The target is a GntR family transcriptional regulator from Pseudomonadota.

Target sequence: MTQEKKSNQSRSEVAYQKLLQAIRHGELTPGTRVREIEVAEMLGISRTPVRDAIRRLESDGLLIHLPRQGAVIKQLDQKEVIELYEVREVLEGTAARYAARHASEIELAELEDFNDIMLSNANDPIKVAEANRLFHQALYRAGNNRYLIDALNSLSNALTLLGGTTLQEGERTQTAYQEHQAIIDAIRQRDGDKAEQAARHHIQQAHRIRMRMQRASQVEVNG

Starting minibinder sequence: QRKRVFLSRSVLKVAHDLKFGFNDELFNAVLDEFPGEDEIDIDDFLKALGLPGMRDFFLELLEHYFARHPGTEAAKEFREAVSQ

Computed backbone of the complex, before any changes:
Amino acid sequence: MTQEKKSNQSRSEVAYQKLLQAIRHGELTPGTRVREIEVAEMLGISRTPVRDAIRRLESDGLLIHLPRQGAVIKQLDQKEVIELYEVREVLEGTAARYAARHASEIELAELEDFNDIMLSNANDPIKVAEANRLFHQALYRAGNNRYLIDALNSLSNALTLLGGTTLQEGERTQTAYQEHQAIIDAIRQRDGDKAEQAARHHIQQAHRIRMRMQRASQVEVNG
Amino acid sequence: QRKRVFLSRSVLKVAHDLKFGFNDELFNAVLDEFPGEDEIDIDDFLKALGLPGMRDFFLELLEHYFARHPGTEAAKEFREAVSQ
């Protein structure tokens, strides 16, 4: 009994992570129903840990429960996407400003490594997205402010709902690499104003590309 | 064909510290799937994380990290594991 409950809790953590990665990488799209039985079969585990994982995703705001339909991946509307990028721009800019003040040489080296790994994996959209996520997480930590990190991590759940990476649009990985490097260079120079401006510019470009992707996706669906 | 790479728990802990794909609860939950194993096949570890096909990416992350931290026991274990 107690050992079975501990095993189910461990399975629930793994199920949660696998579903989160599927949403994050665009394998499960917004509006898709997440059925307990299908997930359990897909993962080769019992339904109890799957049910717990789904409840956690609902609590995180990634799934919504609809009467008679069950759990559905939340779809952000156009207004919500605009609002998300507006706040993201401010908070990521602030993280970069703080990182210019606080980042250690080791933290700067980590940012360089994640940026280089992002560029070296440009042909694999999942790997590019993961390297980009790691870069931004390292940037948030280098800002060294617990409340800012918590706020940015909360936004990361909403970013997961956007699905596929903007980095695969045209030459976006190359330009994002250059934008990341501008942030790193400003942090190395300890220039908080320049670091903030570089980070805000980067988010503005990501927003423009996201809006382009959404228009293209709506045309395909309506066509 | 493809060489299997077995990584010690201490090397995998570095991946956890890099925050690749997991937090403390997830790291421990995944390790609980390999009870009694001192070394874990990286492909099996990543599959348990929901990241199949990420082997080369994961190894590249660790290579960058250990290039900057070469004097640790984990660095030695990593180099031995990938040199096989």

All structures and binding effects described here are computed predictions rather than experimental observations.

## Trial 1: L26->F

The binder mutation L26->F is predicted to leave binding essentially unchanged. In helix 2, L26 rests against target V14 and Q17. Phenylalanine keeps these contacts and also reaches target E13, while the backbone of binder L49 gains a hydrogen bond to target Q21. The additions bring no evident benefit, and leucine stays.

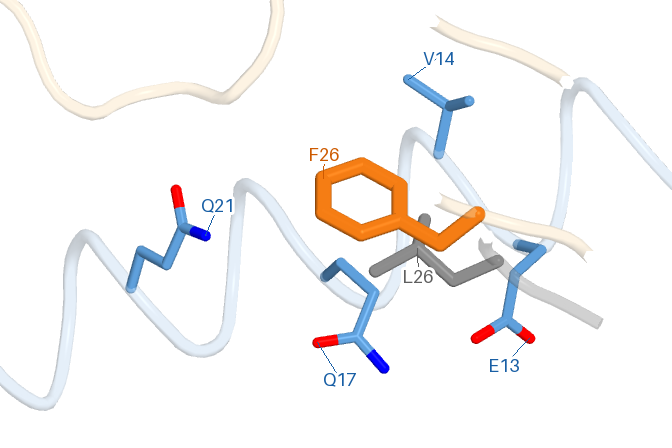
The L26->F mutation, with the old side chain in gray, the new one in orange, and target E13, V14, Q17 and Q21 in blue. Throughout, dashed lines are the polar contacts of just the one model drawn; the text counts only contacts that most of the models share.

## Trial 2: E25->I

E25->I, also in binder helix 2, makes little difference to predicted binding. The glutamate lies against target E13, bringing like charges together, whereas isoleucine makes no stable contact. Relief of repulsion may be offset by the loss of packing. The parent sequence is unchanged.

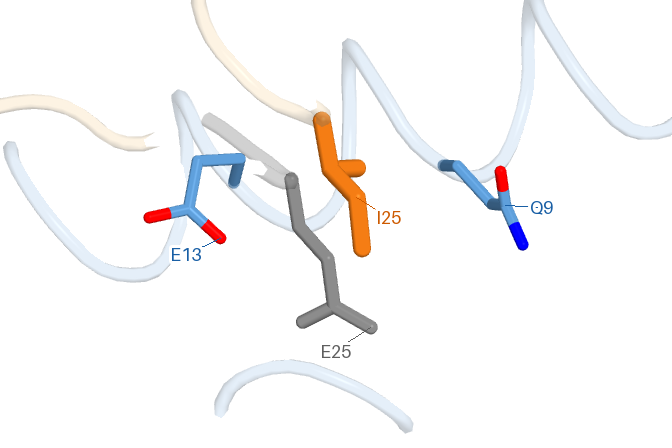
Binder E25->I beside target Q9 and E13.

## Trial 3: L26->Y

With L26->Y, the binder is predicted to bind about as tightly as the parent sequence. Tyrosine retains the packing against target V14 and Q17, extends it to E13 and forms a hydrogen bond with Q21. As with phenylalanine, a larger side chain adds contacts without an apparent advantage, and it is not kept.

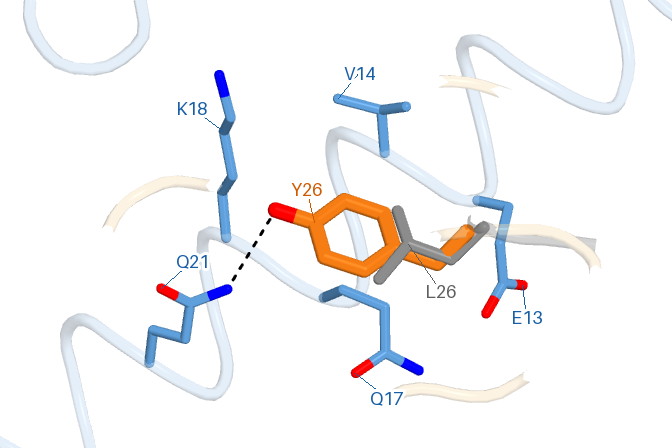
Binder L26->Y among target E13, V14, Q17, K18 and Q21.

## Trial 4: E60->L

In binder helix 4, E60->L is predicted to weaken binding. Glutamate lies against target I117 and forms hydrogen bonds with S120 and N121. Leucine preserves only the I117 contact, which suggests that the polar tip of glutamate contributes something a hydrocarbon cannot supply. E60 is retained.

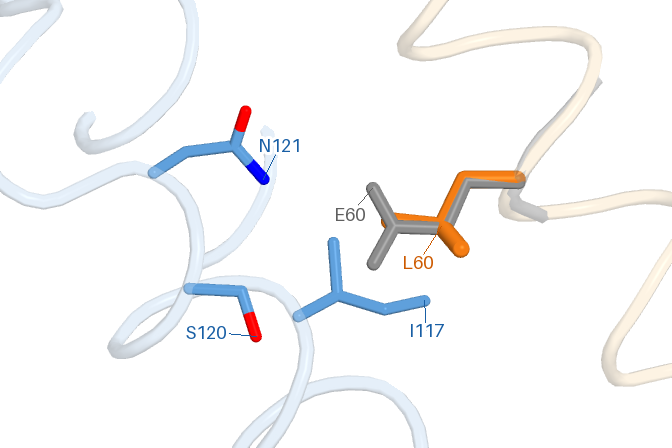
Binder E60->L with target I117, S120 and N121.

## Trial 5: F57->L

The F57->L variant is predicted to bind far more weakly. From binder helix 4, the phenylalanine ring sits among target I117, K127, E130, A131 and L134. With leucine, the binder cannot be placed reliably on the target, so its contacts cannot be interpreted. The broad, flat ring probably fills this site in a way that the smaller side chain cannot, and F57 stays.

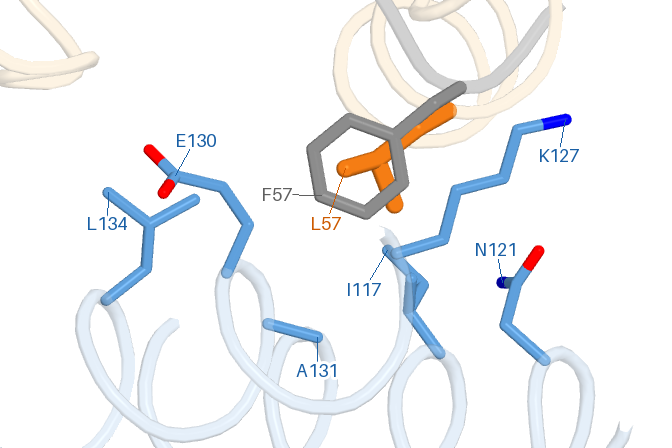
Binder F57->L amid target I117, N121, K127, E130, A131 and L134.

## Trial 6: L18->S

L18->S, in binder helix 1, is predicted to strengthen binding. Leucine only grazes target F114 and L134, and serine has no persistent target contact. Elsewhere, binder N23 meets target Q17, binder R68 meets target E110, and the binder L49 backbone bonds to target Q21. Binder A29 and F57 lose contact with target S10 and L134, respectively.

The local contacts do not explain the gain, although removing a bulky side chain may let the binder settle differently. S18 enters the parent sequence.

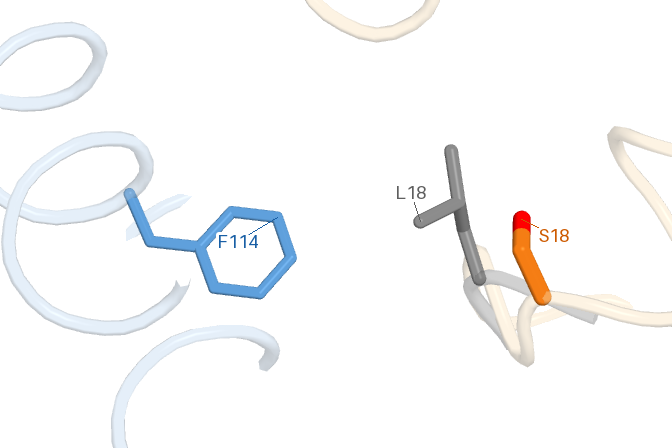
Binder L18->S near target F114.

## Trial 7: K19->Y

Adding K19->Y at the neighboring position is predicted to strengthen binding greatly. Lysine merely brushes target L134 and R141. Tyrosine packs against target E130 and forms hydrogen bonds with Q21 and E130, while its backbone bonds to target R133. Among other shifts, binder N23 exchanges its contact with target Q17 for a hydrogen bond to E13, and binder A29 returns to target S10.

A rigid ring ending in a hydroxyl seems well suited to bridging the target helices that carry Q21 and E130. The parent sequence now contains both S18 and Y19.

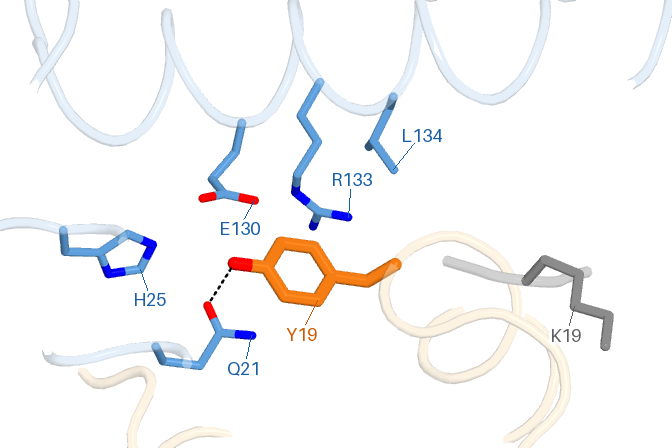
Binder K19->Y, with the old binder superimposed on the new pose, beside target Q21, H25, E130, R133 and L134.

## Trial 8: F57->I

Much weaker binding is predicted for F57->I. Whereas the binder's phenylalanine spans target I117, K127, E130, A131 and L134, isoleucine reaches only K127. Binder R68 also loses its salt bridge to target E110, and a new one between binder D56 and target K127 does not compensate. Together with F57->L, this suggests that the site needs the ring's size and shape as well as its hydrophobicity. The mutation is discarded.

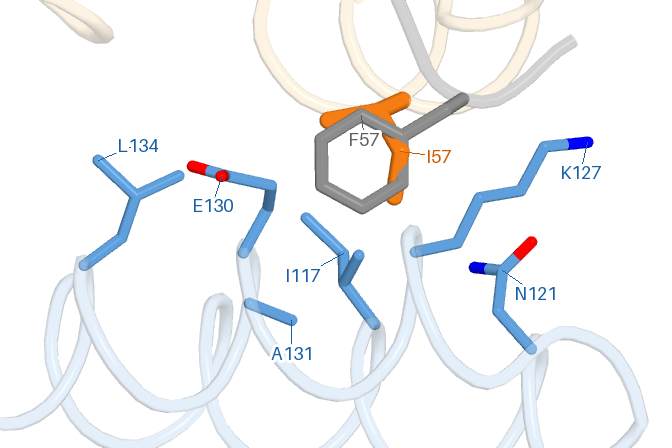
Binder F57->I with target I117, N121, K127, E130, A131 and L134.

## Trial 9: K47->S

The predicted effect of K47->S, in binder helix 3, is negligible. Lysine has no lasting contact with the target, and serine only skims target K18. The backbone hydrogen bond from binder A48 to K18 disappears at no apparent cost. Position 47 seems peripheral, and the parent sequence keeps its lysine.

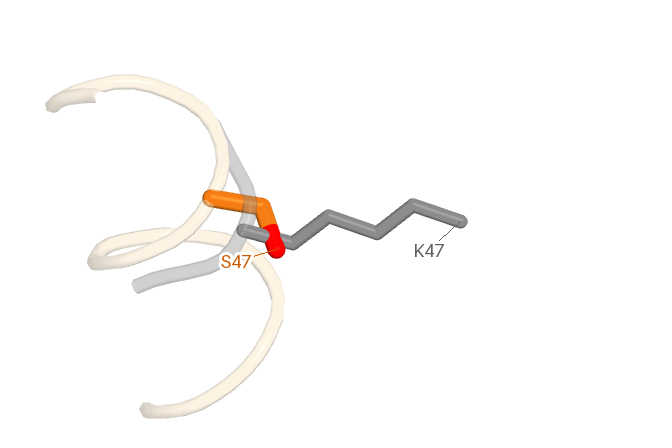
Binder K47->S, with no target residue near enough to be drawn.

## Trial 10: L61->E

L61->E is predicted to weaken binding severely. In binder helix 4, leucine covers target F114 and L134, whereas the glutamate variant has no reliably modelled position on the target. The likely reason is the cost of stripping water from a carboxylate to press it against a nonpolar surface. L61 remains.

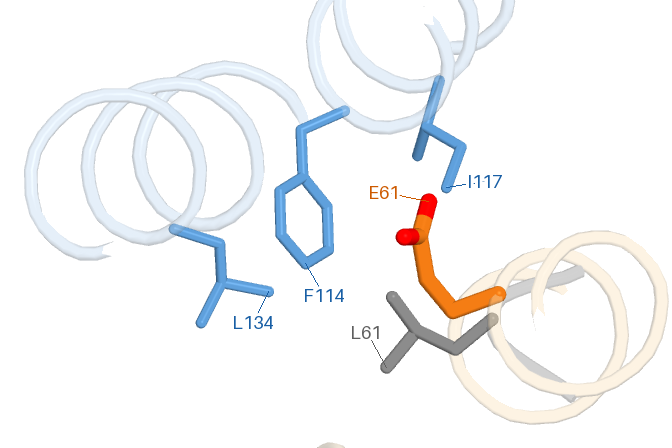
The binder's L61->E variant, superimposed on the earlier pose, with target F114, I117 and L134.

## Trial 11: Y19->F

A binder carrying Y19->F is predicted to bind more weakly than the parent sequence. Phenylalanine preserves the backbone hydrogen bond to target R133, but loses those to Q21 and E130 and lies against target F114 and L134 instead. Binder N23 also loses its bond to target E13, while binder D32 gains one to target S10. Since the side chains differ only by a hydroxyl, that group's hydrogen bonds probably account for part of tyrosine's advantage. Y19 is kept.

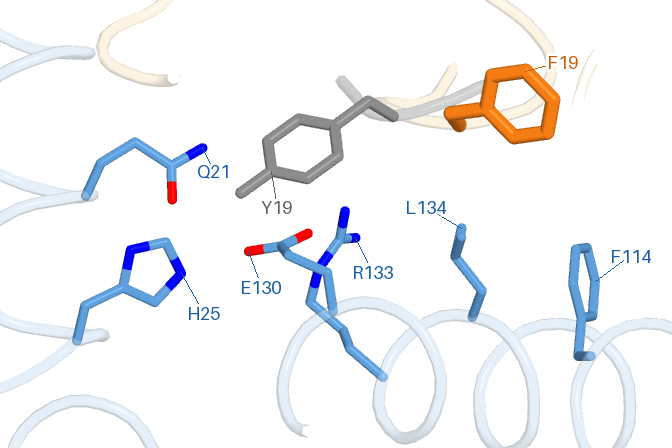
Binder Y19->F among target Q21, H25, F114, E130, R133 and L134.

## Trial 12: M54->E

The binder loop mutation M54->E is predicted to weaken binding substantially. Methionine leans on target K127, whereas glutamate scarcely reaches I126 and K127 and forms no salt bridge with the lysine. Binder F57 also loses contact with target L134. A flexible nonpolar side chain here may both cover the lysine's hydrocarbon stem and help seat F57. Methionine stays.

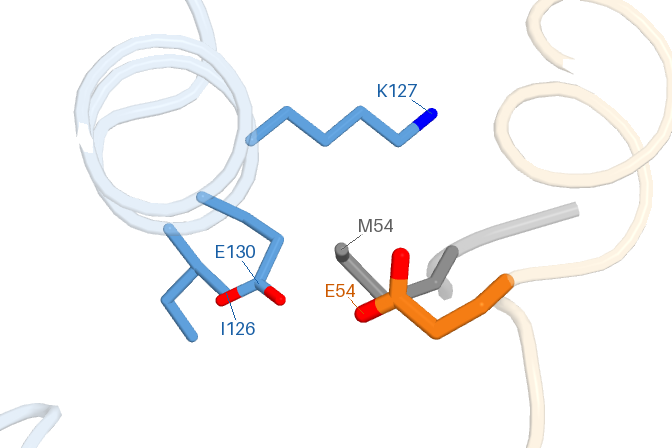
Binder M54->E beside target I126, K127 and E130.

## Trial 13: L26->F

Applied to the parent sequence containing S18 and Y19, L26->F is predicted to weaken binding greatly. The ring keeps leucine's contacts with target V14 and Q17 but trades E13 for K18. Meanwhile, binder Y19 loses its packing and hydrogen bond with target E130, along with its backbone bond to R133.

The same mutation is neutral in trial 1, so the extra bulk may conflict with the arrangement that supports Y19. Tolerance in one sequence need not transfer to another, and L26 is retained.

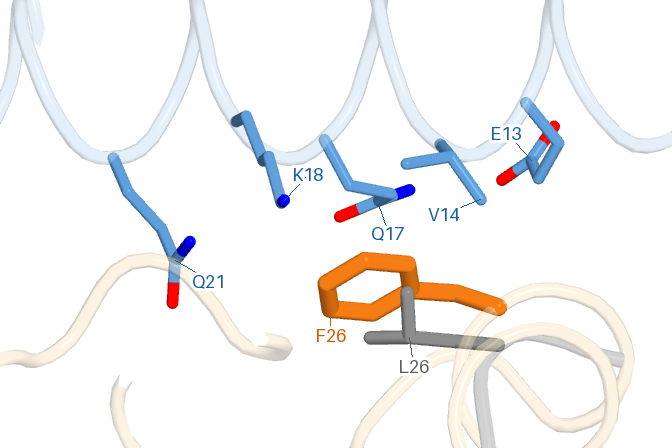
Binder L26->F with target E13, V14, Q17, K18 and Q21.

## Trial 14: H69->I

With H69->I in a loop, the binder is predicted to bind much more weakly. Histidine makes only glancing contact with target I106, and isoleucine has no steady partner, which hardly explains so large an effect. The cause may be indirect: binder R68 loses its salt bridge to target E110, and binder Y19 loses its packing against target E130 and its backbone bond to R133. The mutation is not carried forward.

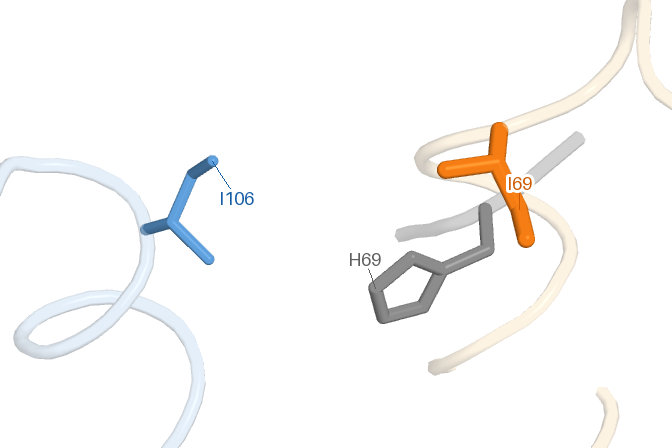
Binder H69->I near target I106.

## Trial 15: Y19->I

Y19->I is predicted to weaken binding sharply. Isoleucine makes none of tyrosine's interactions with target Q21, E130 and R133, and has only marginal contact with L134. Binder F57 also parts from target L134. The penalty exceeds that of Y19->F, suggesting that both the ring and the hydroxyl contribute. Tyrosine remains in the parent sequence.

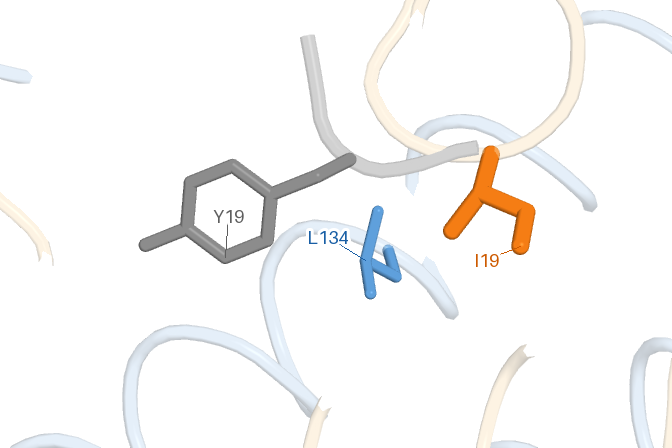
Binder Y19->I, with the old binder superimposed on the new pose, beside target L134.

## The final design and the target's preferences

The best design overall carries L18->S and K19->Y and is predicted to bind far more tightly than the starting minibinder.

Final sequence: QRKRVFLSRSVLKVAHDSYFGFNDELFNAVLDEFPGEDEIDIDDFLKALGLPGMRDFFLELLEHYFARHPGTEAAKEFREAVSQ

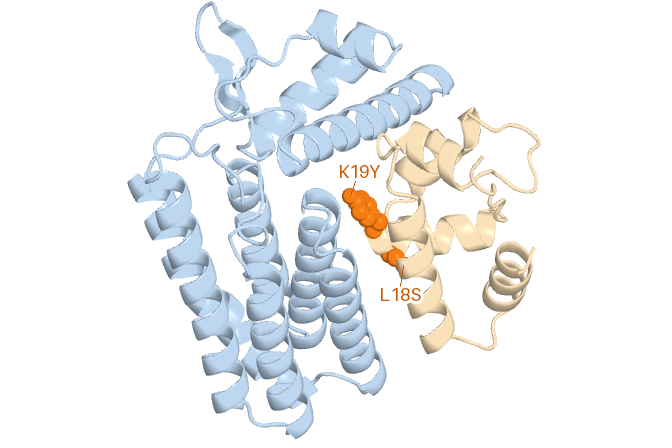
The whole final complex, with the target in pale blue, the binder in pale orange, and the side chains changed by L18->S and K19->Y as orange spheres.

The predictions favor a nonpolar core, with an aromatic ring at binder F57 and an aliphatic side chain at L61 together covering target F114, I117, A131 and L134, and binder M54 lying against target K127. They also favor tyrosine at binder position 19, linking target Q21, E130 and R133, and a small serine over leucine at position 18. Around this core, binder E60 supplies hydrogen bonds to target S120 and N121, and the moderately sized binder L26 suits target E13, V14 and Q17. Binder H64 and R68 make polar contacts with the target's acidic patch at E110 and D113, although no trial tests them directly.

The changes predicted to weaken binding, and thus to be avoided, are smaller aliphatic residues at binder position 57, negative charge at 54 or 61, loss of the polar groups at 19 or 60, isoleucine at 69, and phenylalanine at 26 once S18 and Y19 are present. Binder positions 25 and 47 appear indifferent to the mutations tried.